Biochemist: The target is the transcriptional regulator MraZ from the Parcubacteria group: MFIGEYQHNIDPKKRLALPSKFRKELGRRVVVTRGKDRCLQLFPHKTWLSISEEVKKLGHVESDQRYARFTFSGASEIEIDSIGRILIPEFLREFADLKNPIIITGVHDRVEIWNALSWSSYRKRLESEYA

The starting antibody Fv, with heavy (HC) and light (LC) chains each numbered sequentially, is: VH: EVQLQQSGPELVQPGASVKISCKTSGYDFTKYYMHWVKQSHGKSLEWIGGIRPYDDDISYKQSFKDKATLTVDKSSSTAYMELNSLTSEDSAVYYCATGLLTYWGQGTLVTVSA VL: DILLTQSPAILSVSPGERVSFSCRASQSIIYLLHWFQQRINGSPRLLIEYVDILRSGIPSRFSGSGSGTDFTLTINSVESEDIADYYCQQDGEWPVTFGSGTKLEIK

Here is the predicted structure of the unmutated complex.
């Protein structure tokens, strides 16, 4: 289970260090793809395999097909390096407008990667809804 | 289809060096580690190290730091491992593997003759 | 480094029998354990990833279980083609490590 919020930077070679608290559960292979609200979703590879099996069971319902296209067409399998960094493909960095600083947050069974300003705005809305 | 094709068997003298190649196709060579694994006759598998071609990020098992040198040639999608100062203890089959050890080469037998 | 201890070193069983292979990690690796088969003169072949996920093309008689530090590979009904060495492997931490292996023999 992933919990907590962390602030990190993308380095000049476009590598992003993942929080050490997330690394053990993430393993060595992860999948990054588009998320709602212009964030990125980062899944452990095992979790991604489960998601893939669930999607195979979906029928022809339009919302299921839109979910599959949005999530799978941009998904990239990424190997985490020896010191816990990932290389996010350029098109995904552009989708999420990733600029330093980067917010990395745990959302139970996945990690999300956000532009810090977008995250700040989203979080304020979310807190007002639940307050 | 992911394919890893290793260079052929080597028979070498003690003290010599050998360079094993692993030519790849069918995936993005630059984004994944190429791992190298040693298997002495009748023994278990031993991880030697890994190299990611994108940024030449290299990690070695401590016992192989002075024995093995990992390099890549991005233009030919080929990984190399050089073993130096060979002794009889280096006689083994050596594998390259990628995709977190999902795809394996056929192995390269290195025999260090007395 | 994470030590993987496999036991026993040799399993000798009759065709059709159920057999289990044990792998114990020196520290918790949660679910980051994989199983390999190696037939004589062959390259290692990934059978099961993440404890219990069979690779495509692997017969359903193979299964895996466990978590944390204790893991088991099971063959429900052993066939002659299953004669091989079996290795567990972890990728929870660098460096990657393998177990010592268990040899399966058919009586």
């Amino acid at each position: 289970m992933f919990i907590g919020e962390y602030q990190h930077n993308i380095d000049p070679k476009k590598r992003l260090a993942l929080p050490s608290k997330f690394r053990k559960e993430l393993g060595r292979r992860v999948v990054v793809t588009r998320g709602k609200d212009r964030c990125l979703q980062l899944f452990p590879h095992k979790t991604w395999l489960s998601i893939s099996e669930e999607v195979k069971k979906l029928g022809h319902v339009e919302s299921d097909q839109r979910y599959a296209r949005f999530t799978f067409s941009g998904a990239s399998e990424i190997e985490i390096d020896s010191i816990g960094r990932i290389l996010i493909p350029e098109f995904l960095r552009e989708f999420a407008d990733l600029k330093n600083p980067i917010i990395i947050t745990g959302v139970h069974d996945r990690v999300e990667i956000w532009n810090a300003l977008s995250w700040s705005s989203y979080r304020k809305r979310l807190e007002s809804e639940y307050a | 289809e992911v394919q890893l094709q290793q260079s052929g068997p080597e028979l070498v003298q003690p003290g010599a060096s050998v360079k094993i190649s692993c030519k790849t196709s069918g995936y993005d060579f630059t984004k994944y580690y190429m791992h190298w694994v040693k298997q002495s006759h009748g023994k278990s598998l031993e991880w030697i190290g890994g190299i990611r071609p994108y940024d030449d990020d290299i990690s070695y098992k401590q016992s192989f730091k002075d024995k093995a040198t990992l390099t890549v040639d991005k233009s030919s999608s080929t990984a190399y491992m050089e073993l130096n100062s060979l002794t009889s203890e280096d006689s083994a089959v050596y594998y390259c593997a990628t995709g977190l050890l999902t795809y394996w080469g056929q192995g390269t037998l290195v025999t260090v003759s007395a | 480094d994470i030590l993987l201890t496999q036991s026993p070193a040799i399993l000798s069983v009759s065709p059709g029998e159920r057999v289990s292979f044990s792998c114990r990690a020196s520290q918790s690796i949660i679910y980051l354990l994989h199983w390999f088969q190696q037939r004589i003169n062959g390259s290692p072949r990934l059978l099961i990833e993440y404890v219990d996920i069979l690779r495509s093309g692997i017969p359903s008689r193979f299964s895996g279980s466990g978590s944390g530090t204790d893991f088991t590979l099971t063959i429900n009904s052993v066939e002659s083609e299953d004669i091989a060495d079996y290795y567990c492997q972890q990728d929870g931490e660098w460096p990657v490590t393998f177990g010592s292996g268990t040899k399966l023999e058919i009586k």

Structural biologist: Every structure and binding effect we discuss is computed, not measured.

Biochemist: HC G99 in CDR-H3 makes a backbone hydrogen bond to target R29. LC Y50 in CDR-L2 hydrogen-bonds to target H45 and K46 and rests against both and L49. Should HC G99N with LC Y50K go into affinity maturation?

Structural biologist: No; the pair is predicted to undermine binding severely. No reliable pose emerges, and neither edit can be blamed individually.

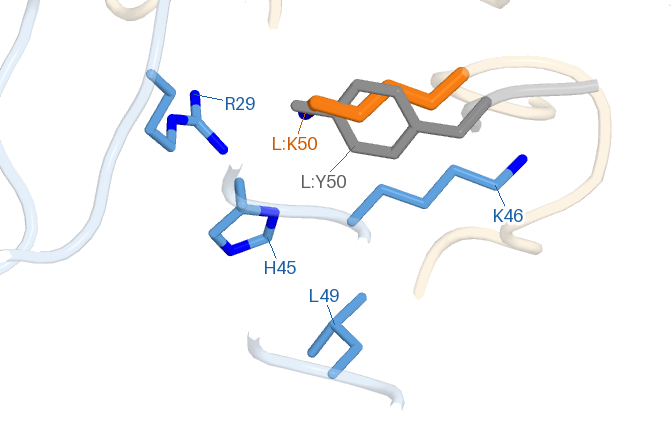
LC Y50K, with the old side chain gray, the new one orange, and target R29, H45, K46 and L49 blue. Each close-up shows one of several predicted models, with close polar atoms joined by dashes; the text goes by what most predictions agree on, which may be fewer bonds.

Biochemist: At that same H45, K46 and L49 patch of the target, is LC Y50H alone an upgrade or a downgrade?

Structural biologist: A large predicted downgrade, again without a credible pose. The smaller ring probably cannot reproduce tyrosine's packing and hydrogen bonding.

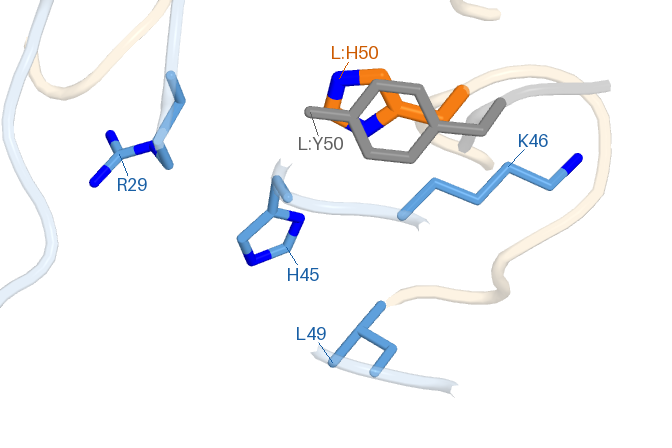
LC Y50H with target R29, H45, K46 and L49.

Biochemist: HC Y33 lies against target E79 and D81, with a backbone hydrogen bond to E79. HC R52 salt-bridges to D81 and touches target L87. Which way would HC Y33W with HC R52K move binding?

Structural biologist: Downward, in the prediction. Tryptophan keeps the tyrosine's contacts, while lysine loses the salt bridge and only grazes L87. That loss may matter, but the edits aren't separated.

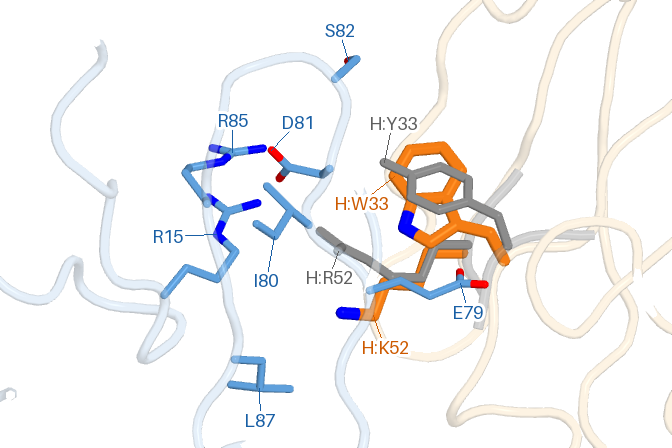
HC Y33W and R52K with target E79, D81, R85 and L87.

Biochemist: LC I30 in CDR-L1 leans on target K24. With LC I30L, should we expect improvement?

Structural biologist: Yes, improvement is expected, and this becomes the working design. Leucine still meets K24, while LC W94 loses contact with target D81. The contacts don't explain the gain; perhaps leucine's shape fits better.

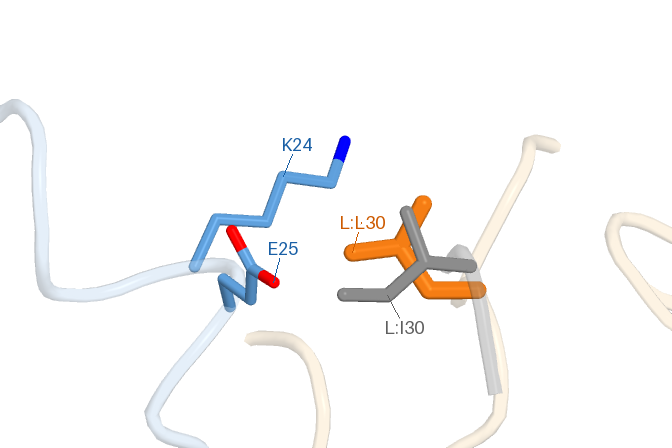
LC I30L with target K24 and E25.

Biochemist: In the working design, HC Y33 sits against target E79. Is complex formation favored or disfavored by HC Y33S?

Structural biologist: Neither, as modelled, so tyrosine stays. Serine hydrogen-bonds to E79 through backbone and side chain, but HC H35 and L100 lose their contacts with it. These and other shifts may cancel out.

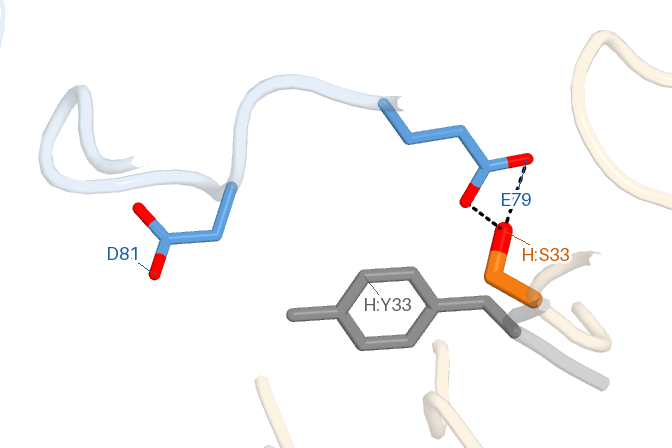
HC Y33S with target E79 and D81.

Biochemist: HC S59 hydrogen-bonds to target S82, and LC Y50 still holds target H45, K46 and L49. Does HC S59L with LC Y50K belong in the maturation round?

Structural biologist: No; predicted binding falls steeply, with no dependable pose. I suspect the lysine, which replaces a ring with a positive charge near target K46, but S59L's share is unknown.

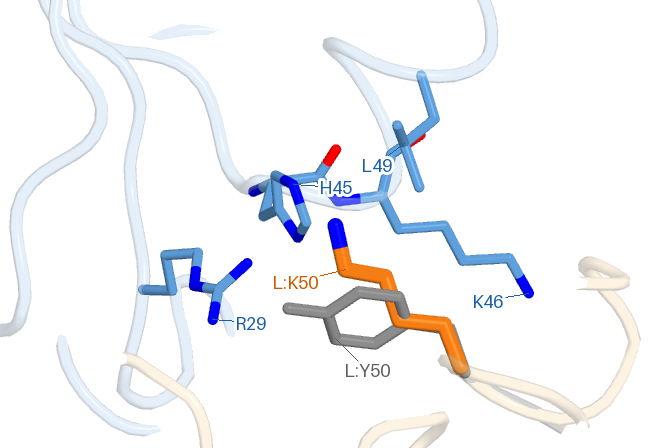
LC Y50K, laid onto the earlier design's pose, with target R29, H45, K46 and L49.

Biochemist: HC Y54 in CDR-H2 covers target L87. Is HC Y54G an upgrade or a downgrade?

Structural biologist: A sideways move in the prediction, so it isn't kept. Glycine makes no lasting contact, while HC Y32 and R52 gain hydrogen bonds to target E77 and the E79 backbone, respectively. The ring seems dispensable.

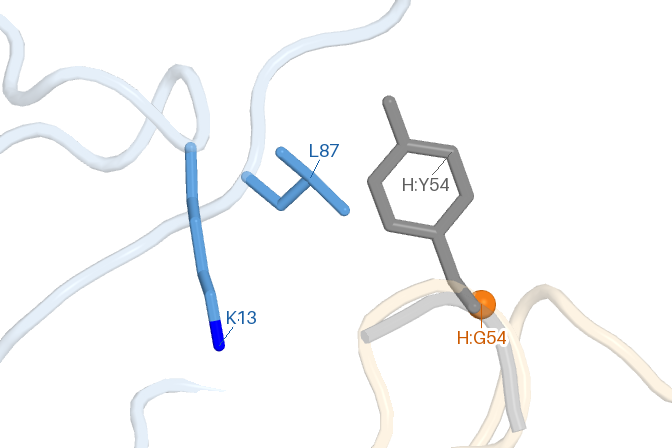
HC Y54G with target K13 and L87.

Biochemist: Back to LC Y50, against target H45, K46 and L49. In what direction would LC Y50L move binding?

Structural biologist: Sharply downward, computationally, with no trustworthy pose. Hydrophobic bulk alone apparently isn't enough. Since histidine also falls short, the site probably needs tyrosine's combination of ring, reach and hydroxyl.

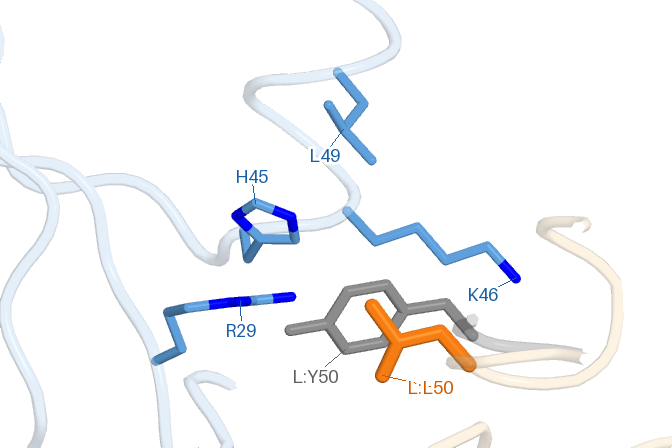
LC Y50L with target R29, H45, K46 and L49.

Biochemist: HC L100 nestles among target R28, R29 and E79, with a backbone hydrogen bond to E79. Should HC L100T improve the binder?

Structural biologist: No, expect no meaningful change; leucine stays. Threonine keeps only the R29 contact, suggesting that leucine's bulk contributes little.

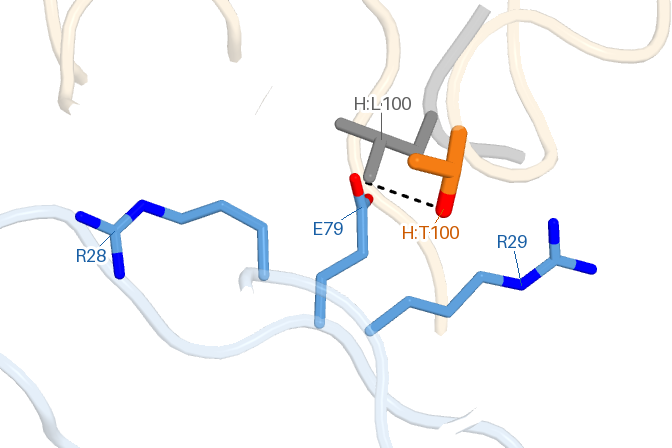
HC L100T with target R28, R29 and E79.

Biochemist: HC G99 holds target R29 through its backbone. Does HC G99R favor or disfavor the complex?

Structural biologist: It is predicted to favor it, and joins the working design. Arginine keeps the backbone bond and adds a salt bridge to target E77, while HC K31 gains a hydrogen bond to target S76. Reaching that acidic strand residue probably drives the gain.

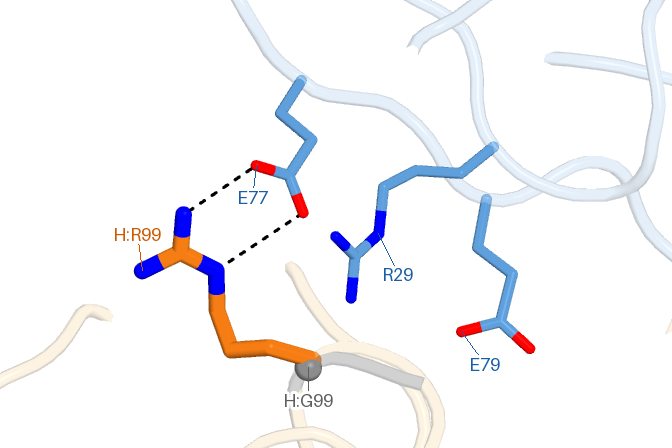
HC G99R with target R29, E77 and E79.

Biochemist: HC Y32 also rests on target E77. Should HC Y32R go into maturation?

Structural biologist: Optional; predicted binding seems unaffected, and tyrosine stays. This arginine hardly reaches E77, and HC K31 loses its bond to target S76. A positive charge near an acid apparently needs the right geometry too.

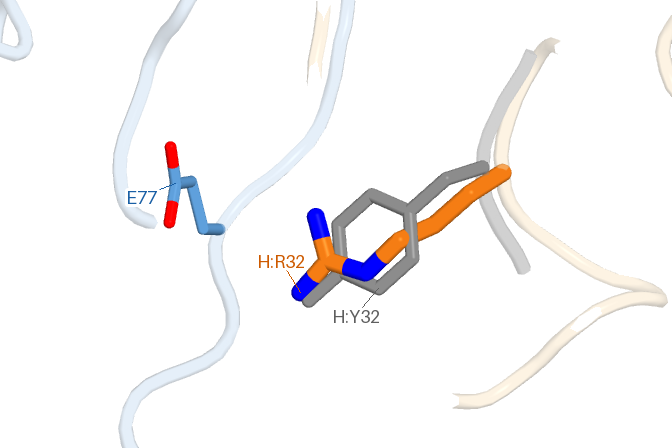
HC Y32R with target E77.

Biochemist: HC Y33 still contacts target E79. Is HC Y33I an upgrade or a downgrade?

Structural biologist: A predicted downgrade. Isoleucine still touches E79, and HC R52 even regains its salt bridge to target D81, so the contacts offer no clear explanation. Possibly this acidic patch prefers a hydroxyl, which tyrosine and serine share.

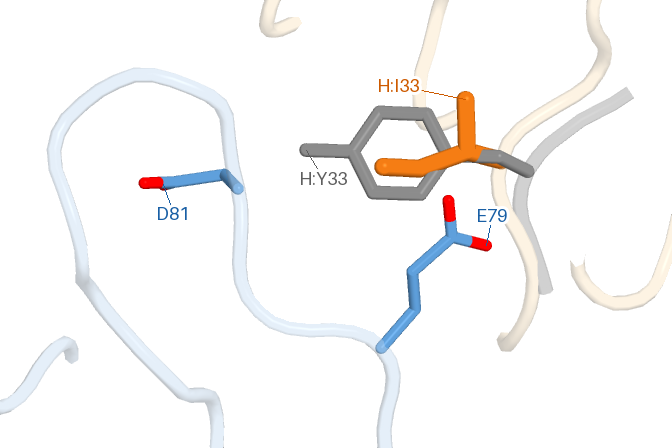
HC Y33I with target E79 and D81.

Biochemist: HC L100 now leans only on target R29, and LC V96 in CDR-L3 just brushes target R28. Which way would HC L100G with LC V96T move binding?

Structural biologist: Upward, by prediction, and both enter the working design. Glycine only grazes target R29 and E79, and threonine has no persistent target contact. Less crowding might help, but the contacts don't account for the gain, and neither edit can take sole credit.

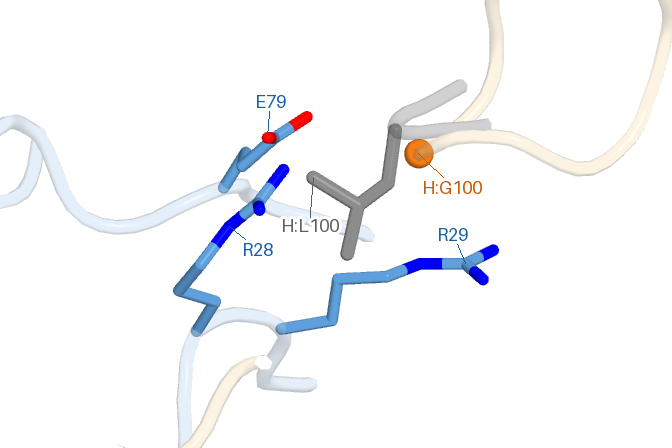
HC L100G with target R28, R29 and E79.

Biochemist: LC Y31 hydrogen-bonds to the target E25 backbone and lies against E25 and K46. LC D91 meets target R28. Should we expect improvement from LC Y31D with LC D91S?

Structural biologist: No, expect a large decline. The new aspartate salt-bridges to K46 but loses E25, and serine scarcely touches R28. One new charge pair probably cannot repay those losses, though their shares are unknown.

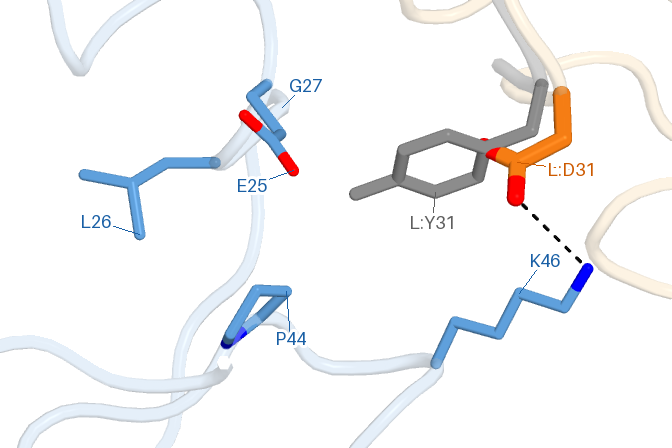
LC Y31D with target E25, L26, G27, P44 and K46.

Biochemist: LC L32 sits against target G27. Is the complex favored or disfavored by LC L32P?

Structural biologist: Disfavored, as modelled, so leucine stays. Proline loses G27, and target K46 loses a backbone hydrogen bond from LC Y50 and a salt bridge from LC D52. LC Y31 gains hydrogen bonds to the target backbone, but proline may distort CDR-L1 and shift its neighbors.

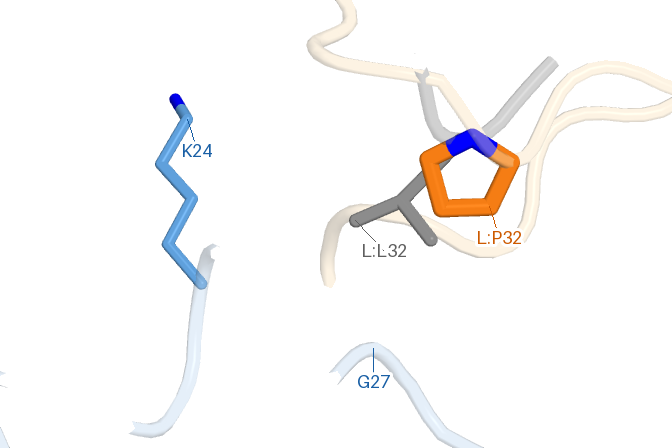
LC L32P with target K24 and G27.

Biochemist: Which design is best overall?

Structural biologist: The one carrying LC I30L, HC G99R, HC L100G and LC V96T. Its predicted binding is far better than the starting design's, and its interface is confidently modelled: VH: EVQLQQSGPELVQPGASVKISCKTSGYDFTKYYMHWVKQSHGKSLEWIGGIRPYDDDISYKQSFKDKATLTVDKSSSTAYMELNSLTSEDSAVYYCATRGLTYWGQGTLVTVSA VL: DILLTQSPAILSVSPGERVSFSCRASQSILYLLHWFQQRINGSPRLLIEYVDILRSGIPSRFSGSGSGTDFTLTINSVESEDIADYYCQQDGEWPTTFGSGTKLEIK

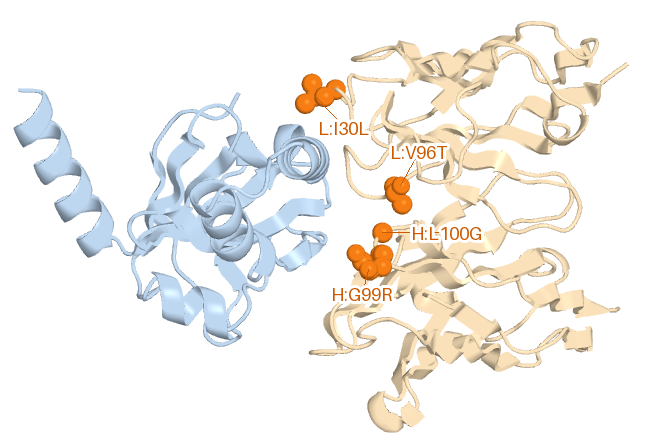
The final complex, with the target pale blue, the binder pale orange, and side chains that differ from the start as orange spheres.

Biochemist: What does this target want from a binder?

Structural biologist: The predictions favor tyrosine at LC 50, against target H45, K46 and L49, and leucines at LC 30 and 32, against target K24 and G27. They also favor keeping LC Y31 and D91, though those change only together.

Along the target's acidic strand, they favor arginine at HC 99 to reach E77, and tyrosine or serine at HC 33 beside E79. HC 32, 54 and 100 look more tolerant, and glycine at HC 100 does well paired with threonine at LC 96.

They argue against replacing LC Y50, putting proline at LC 32 or isoleucine at HC 33, and combining HC Y33W with R52K.